# Mutating a minibinder against benzoyl-CoA reductase subunit D

The target was bacterial benzoyl-CoA reductase subunit D, possibly a single domain of it, and the binder was a 92-residue miniprotein. All structures and binding outcomes here were computed, not measured.

Target sequence: MTITAGIDIGTGAVKTVLFRVEGDKTEWLAKRNDRIRQRDPFKLAEEAYNGLLEEAGLKASDVDYVATTGEGESLAFHTGHFYSMTTHARGAVYLNPEARAVLDIGALHGRAIRNDERGKVETYKMTSQCASGSGQFLENIARYLGIAQDEIGSLSTQADNPEVVSSICAVLAETDVINMVSRGISAPNILKGIHISMAGRLAKLLKSVGARDGVVLCTGGLALDEGLLKTLNESIQEQKMAVVAYNHPDSPYAGAIGAALWGAFRHEKLARLGQQQVAEAA

Starting binder: GYAAAIAFQRSMSDDEKTLLDKLMEKNVGQIKNGKEFLRKLKKFVKDDPDLSPEERRLGRKLIRDNPKKLAAYYDFLFENDLPDVSFKGLFP

Structure prediction before any mutation:
Amino acid sequence: MTITAGIDIGTGAVKTVLFRVEGDKTEWLAKRNDRIRQRDPFKLAEEAYNGLLEEAGLKASDVDYVATTGEGESLAFHTGHFYSMTTHARGAVYLNPEARAVLDIGALHGRAIRNDERGKVETYKMTSQCASGSGQFLENIARYLGIAQDEIGSLSTQADNPEVVSSICAVLAETDVINMVSRGISAPNILKGIHISMAGRLAKLLKSVGARDGVVLCTGGLALDEGLLKTLNESIQEQKMAVVAYNHPDSPYAGAIGAALWGAFRHEKLARLGQQQVAEAA
Amino acid sequence: GYAAAIAFQRSMSDDEKTLLDKLMEKNVGQIKNGKEFLRKLKKFVKDDPDLSPEERRLGRKLIRDNPKKLAAYYDFLFENDLPDVSFKGLFP
């Protein structure tokens, strides 16, 4: 029996999970999502971890492995660190066992990952340096327009004449959005235009990794944007890809989940290897 | 084997492990054995535009002094199905 923590320090939030793993049995004990805002993300991660332990009735000494991912490598109390692609793939298969590709739609970049049935990465690609394919770009534009993040998807679906946002791959300054507004372009049409541009790039990225086996799971901070998900599936169909993109209510936790589950695997594997070494020495 | 893997892991500096992590993060799922690992490390150290001159010197020295150990270390990790290695914390 192994008790593990998964800690994903992203750009906008810290996600923390606790798991109990015994053979094939996996139990999700607790989860926490804390927005960073203006705080120190490492201090926040420690507070979140300690809060989860208290919630679960556990002491720090009960945890066999503290796995980090994202920007968490420097966390002083971690046991080991896993690359983000590794953890998102494993977390995606936990959330949806049929997932064979992952689309991580995060703050700065989009990432497409092709994975096997165990959640091991086969290959991956990221969007280029263009900020327009990132969640931060969409968040900045929504903030300027006075739109909450959870309103973006529903407003986007109200578009009747989406704005063509072909320059979105260049630095799209606040002045460009002001210009659109001054020309009478509605918020729904601006948001849908951005969604179309993002979805086209994300679908191309999925194609580049050879996604082909039905289910793509969206993860990351924008995974719950239903307007983006709808637009993504429209672009997937237009590009004639044999996949469908889904999300999960816990999609934002995929990195933390994958870290905890790979941490448990690593802990148990190293314990077995150590036992084999002692037996051979005798 | 295991003991050799731990010894090699612990013999590397944090800067050497960081360099290997930079390689691995760019090649997740793409390296199938220790021979390929060594080949990609050599190319990475030679050609990657994001490495500093100091990182290149460190990588050349690591490769020169440890070519068999690097390949054997990766073969050990791969054969034991250890996922996408962060070299700085693999062993407690």

The binder's second helix and the following loop lay against target Tyr83 and the strand spanning Val121 to Tyr124. Binder Tyr2, Phe76 and Asn80 met a target helix around Leu273. The binder's C-terminal loop ran past target His81 and Tyr83, with salt bridges from Asp81 to target Arg118 and Lys120, and from Lys88 to target Glu73.

## V28I/Q30N

Binder loop residue Val28 rested against target Met85, Val121 and Tyr124, while Gln30 hydrogen-bonded to target Thr123 and the Glu122 backbone. In this variant, predicted recognition of the target was poorer, so the starting design remained the running best.

Ile28 added contact with target Tyr83, but Asn30 only grazed its former partners. The shorter amide may have lacked the reach for those hydrogen bonds, although neither mutation was tried alone.

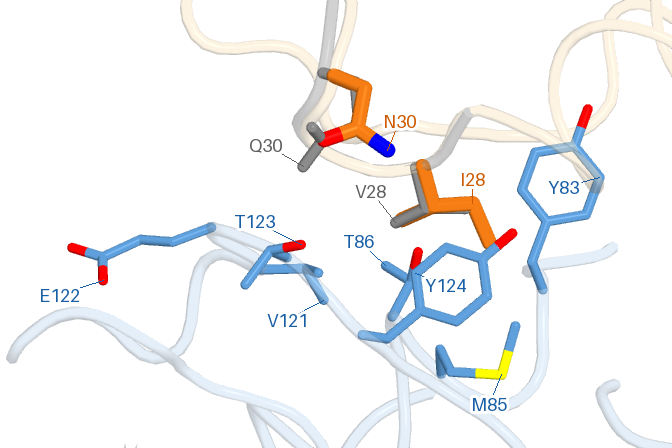
V28I/Q30N near target Tyr83, Met85 and Val121 to Tyr124, with old side chains gray, new ones orange and target residues blue. Each close-up shows one of several predicted models, with close polar atoms joined by dashes; the text follows the consensus of the predictions, so the two can differ.

## F78V/V85I

Binder Phe78, in the fourth helix, had no stable target contact, and loop residue Val85 made a backbone hydrogen bond to target Tyr83. The variant was predicted to perform on par with the running best and was set aside.

Val78 also made no lasting contact. Ile85 kept the bond and reached target Phe82 and Arg266, while binder Lys26 gained a backbone hydrogen bond to target Tyr124. These additions brought no net benefit.

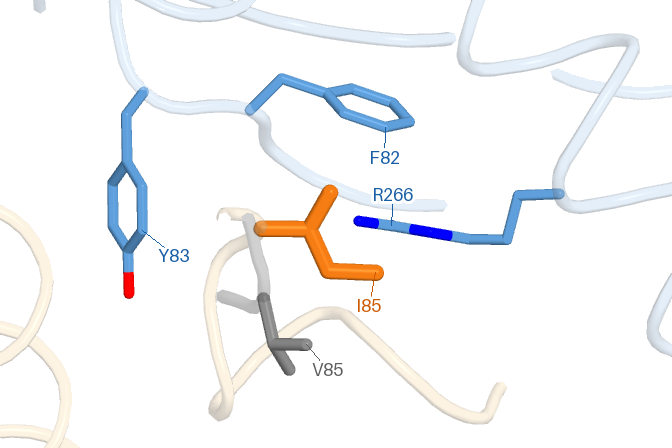
V85I beside target Phe82, Tyr83 and Arg266.

## V85A

Binder Val85, with its backbone bond to target Tyr83, was next trimmed to alanine. Predicted affinity stood above that of the running best, and V85A was carried forward.

Ala85 kept the bond and settled against target Phe82. Binder Lys26 gained the backbone bond to target Tyr124, and Val28 touched target Tyr83. Side chains that branch at the first carbon, like valine, restrict the backbone, so removing the branch may have let the loop seat more comfortably.

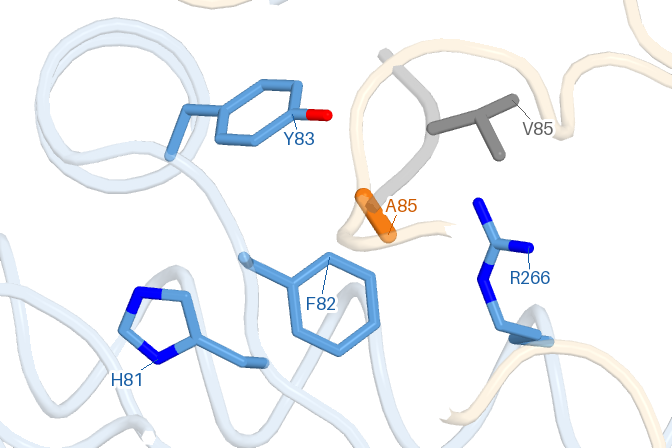
V85A among target His81, Phe82, Tyr83 and Arg266.

## Q30K/A85I

In the running best, binder Gln30 hydrogen-bonded to the target's Glu122 backbone, and Ala85 touched target Phe82. Modelled target engagement was greatly reduced by this pair, which was discarded.

Lys30 lost the bond and lay against target Tyr124. Ile85 added contact with target Arg266, as did the backbone of binder Gly89. Restoring a branched residue may have undone alanine's advantage, with the lost bond adding to the cost, but the effects were not separated.

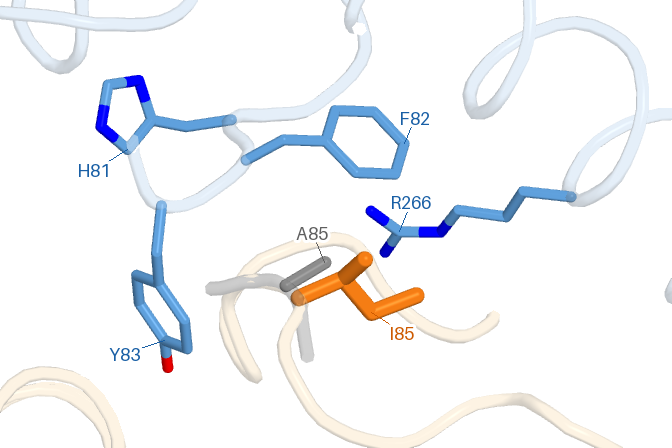
A85I with target His81, Phe82, Tyr83 and Arg266.

## E25P/L90M

Binder Glu25, in the second helix, leaned on target Tyr83, and Leu90, in the C-terminal loop, on target Arg266. Following E25P/L90M, the target was expected to be bound about as well as by the running best, which stayed in place.

Both replacements kept those contacts. Pro25 made a backbone bond to target Tyr124 while binder Lys26 lost its own, and Asp21 stopped packing against target Tyr83. Proline often disturbs helices, but may have been tolerated because it sat near this one's end.

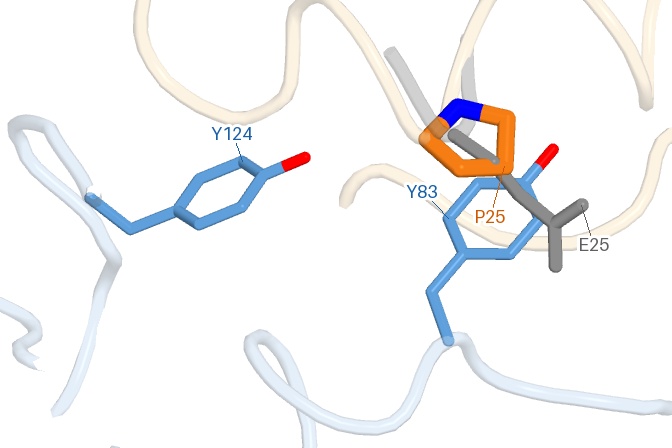
E25P next to target Tyr83 and Tyr124.

## K26A/G29Q

Binder Lys26 bonded through its backbone to target Tyr124, and loop residue Gly29 only brushed target Val121 and Glu122. Predicted binding went down, and the pair was dropped.

Ala26 preserved the backbone bond. Gln29 met target Lys120 and hydrogen-bonded to the Val121 backbone, and binder Leu82 reached target Leu270, but Val28 left target Tyr83. Glycine permits turns that other residues resist, so replacing it may have strained the loop, though K26A could also have contributed.

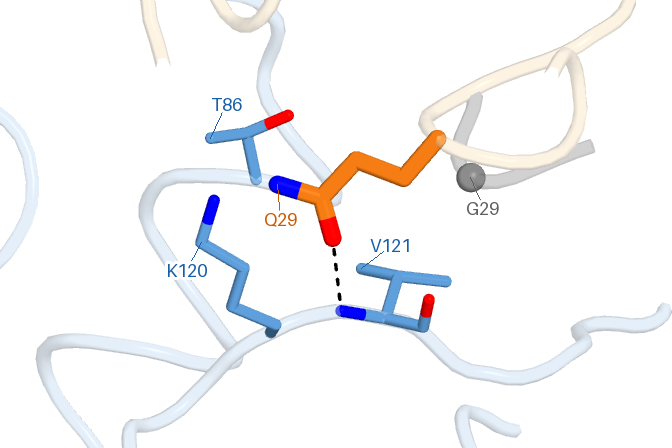
G29Q near target Thr86, Lys120 and Val121.

## D21S/A85N

Binder Asp21, in the second helix, touched and hydrogen-bonded to target Tyr83, close to the like charge of target Glu73. Binder Ala85 sat against target Phe82. Recognition of the target was computed to be poorer, and neither mutation was kept.

Ser21 removed the charge repulsion but retained only a backbone bond to target Tyr83. Asn85 added contact with target Arg266, and binder Lys88 lost its salt bridge to target Glu73. That loss, or a polar amide beside Phe82's ring, may have outweighed the relief.

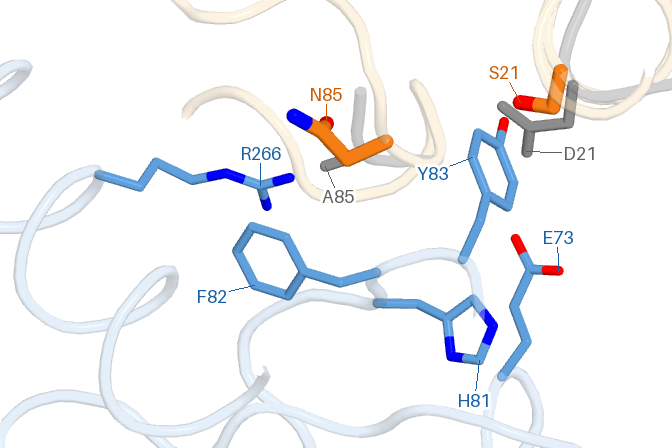
D21S/A85N around target Glu73, His81, Phe82, Tyr83 and Arg266.

## Y2F

Binder Tyr2, in the first helix, lay across target Leu273, Gly274 and Gln277. The Y2F variant performed on par with the running best in the prediction and was not adopted.

Phe2 touched the same residues, suggesting that the ring supplied the contact and the hydroxyl was dispensable.

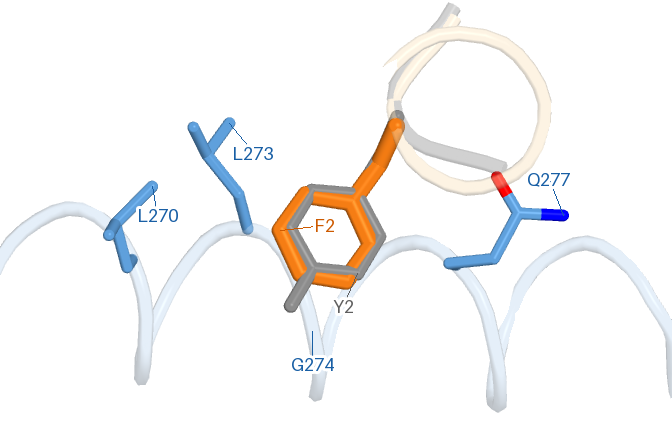
Y2F against target Leu270, Leu273, Gly274 and Gln277.

## F91W

Near the binder's C-terminus, Phe91 covered target Leu270. Expected affinity after F91W stood level with that of the running best, so phenylalanine stayed.

Trp91 found no additional partner. Either ring apparently gave the leucine enough hydrophobic cover.

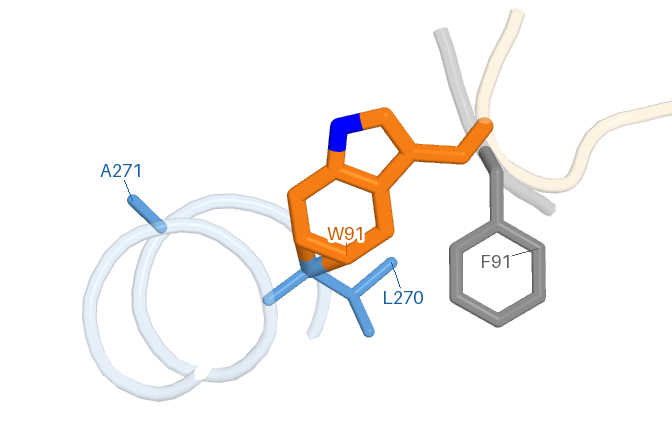
F91W beside target Leu270 and Ala271.

## V28L

Binder Val28 now nestled among target Tyr83, Met85, Val121 and Tyr124. With V28L, modelled engagement was comparable to the running best, and valine was retained.

Leu28 lost target Val121 but held the others. This largely hydrophobic patch seemed to accept either aliphatic shape.

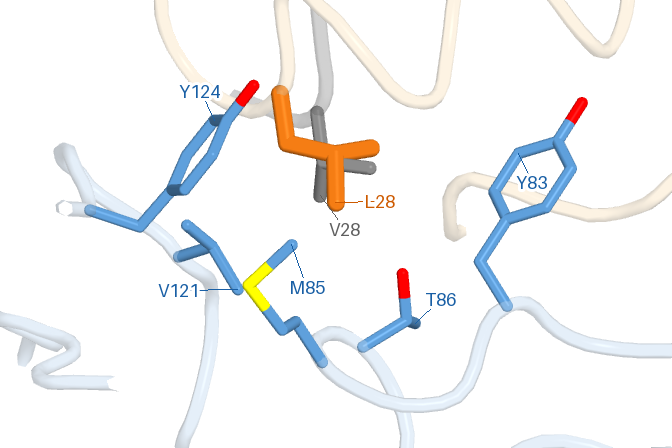
V28L among target Tyr83, Met85, Thr86, Val121 and Tyr124.

## N80K

Binder Asn80, in the fourth helix, touched target Lys269 and Leu273. Following N80K, the target was predicted to be bound about as well as before, leaving the running best unchanged.

Lys80 stayed against Leu273 and formed a backbone hydrogen bond with Lys269. Its flexible side chain could probably hold the new positive charge away from the target's lysine.

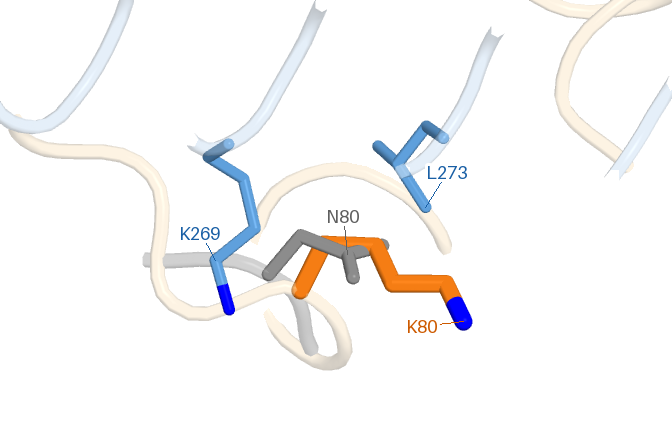
N80K near target Lys269 and Leu273.

## E25P/S86F

Binder Glu25 rested on target Tyr83. Loop residue Ser86 hydrogen-bonded to target Glu73 and lay against target His81, pairing with it backbone to backbone. Computed binding fell, and the variant was set aside.

Phe86 touched target Glu73, His81 and Tyr83 but made neither hydrogen bond, and binder Ala85 left target Phe82. The changes around Pro25 repeated those in the neutral E25P/L90M variant. This suggested, without proving it, that the bulky ring had displaced the loop.

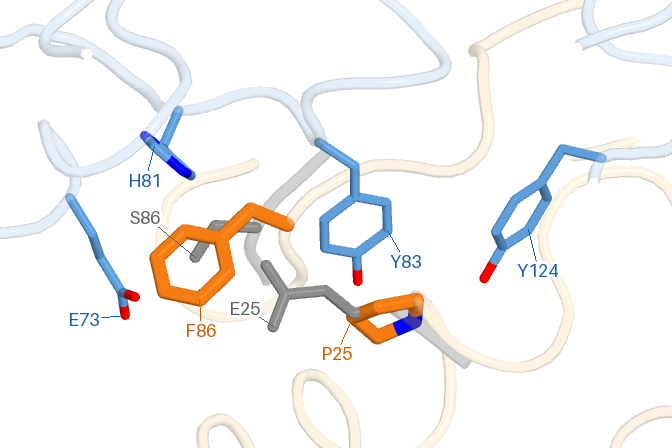
E25P/S86F with target Glu73, His81, Tyr83 and Tyr124.

## D84Q/A85M

In the binder's C-terminal loop, Asp84 touched target Tyr83 and Ala85 touched target Phe82. Predicted recognition of the target was intact but no better, so the pair was not kept.

Gln84 made a backbone hydrogen bond with target Thr86. Met85 held the existing contacts and extended to target Gly80 and Arg266, while binder Leu90 gained a backbone bond to Arg266. Methionine is long but unbranched, so shape may matter more than size here, unless Gln84 masked a cost.

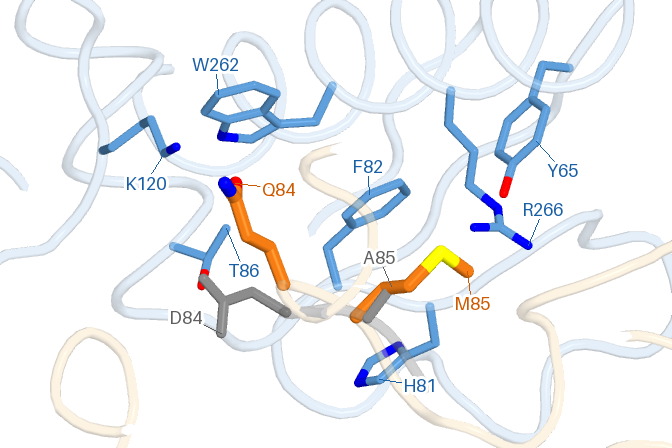
D84Q/A85M near target Phe82, Thr86, Trp262 and Arg266.

## D84Q/L90Q

Binder Asp84, against target Tyr83, was again changed, this time together with Leu90, which rested on target Arg266. The variant was predicted to outperform the running best and replaced it.

Gln84 lay against target Phe82, Thr86 and Trp262 and paired backbones with Tyr83. Gln90 shifted to target Thr79, also pairing backbones. Binder Leu82, Ala85 and Pro92 gained contacts with target Phe265, Arg266 and Leu270, respectively, although Ser86 lost its bond to target Glu73.

A neutral amide probably suited the aromatic surroundings better than a carboxylate, and the loop appeared to have reseated. D84Q had brought no gain alongside A85M, however, so the credit belonged to the pair.

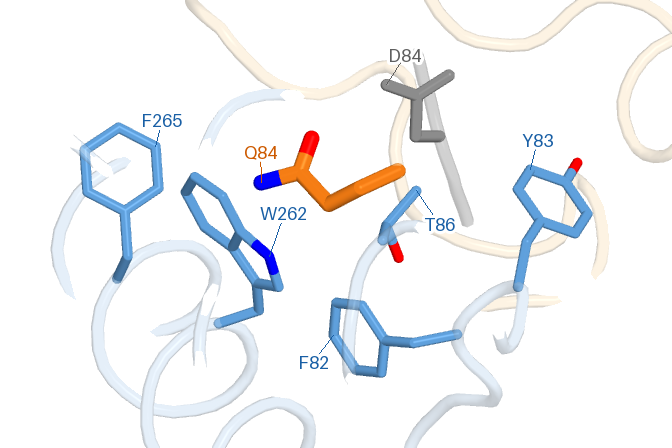
D84Q among target Phe82, Tyr83, Thr86, Trp262 and Phe265.

## The final design

The best design overall carried D84Q/V85A/L90Q. Its predicted binding was far better than that of the start, with a confidently modelled interface.

Final binder: GYAAAIAFQRSMSDDEKTLLDKLMEKNVGQIKNGKEFLRKLKKFVKDDPDLSPEERRLGRKLIRDNPKKLAAYYDFLFENDLPQASFKGQFP

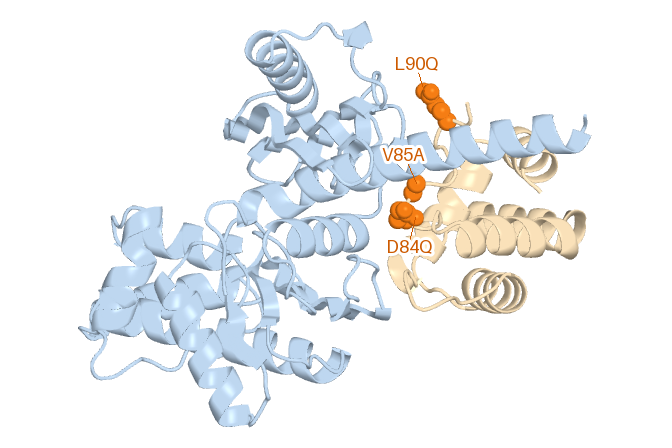
The final complex, with the target pale blue, the binder pale orange and side chains that differ from the start as orange spheres.

## What this target wants from a binder

The predictions favored a C-terminal binder loop that hydrogen-bonded to the target's backbone at Thr79, His81 and Tyr83. Alanine at binder position 85 was the only single mutation predicted to help. Glutamines at 84 and 90 helped together, and a small serine at 86 preserved the backbone pairing.

Elsewhere, the favored design surrounded target Tyr83 with binder Asp21, Met24, Glu25 and an aliphatic residue at 28. Aromatic rings at binder positions 2 and 91 covered target Leu273 and Leu270, with alternative rings offering no gain. Binder Asp81 and Lys88 supplied opposite charges for target Lys120 and Glu73.

The predictions argued against valine or isoleucine at binder position 85. More tentatively, since the evidence came from paired mutations, they discouraged a bulky ring at 86, D21S with A85N, and replacing Gly29 or Gln30, although Gln30 was not among the final contacts. Extra side-chain contacts often brought no predicted gain, and how the loop's backbone fitted the target seemed to matter more.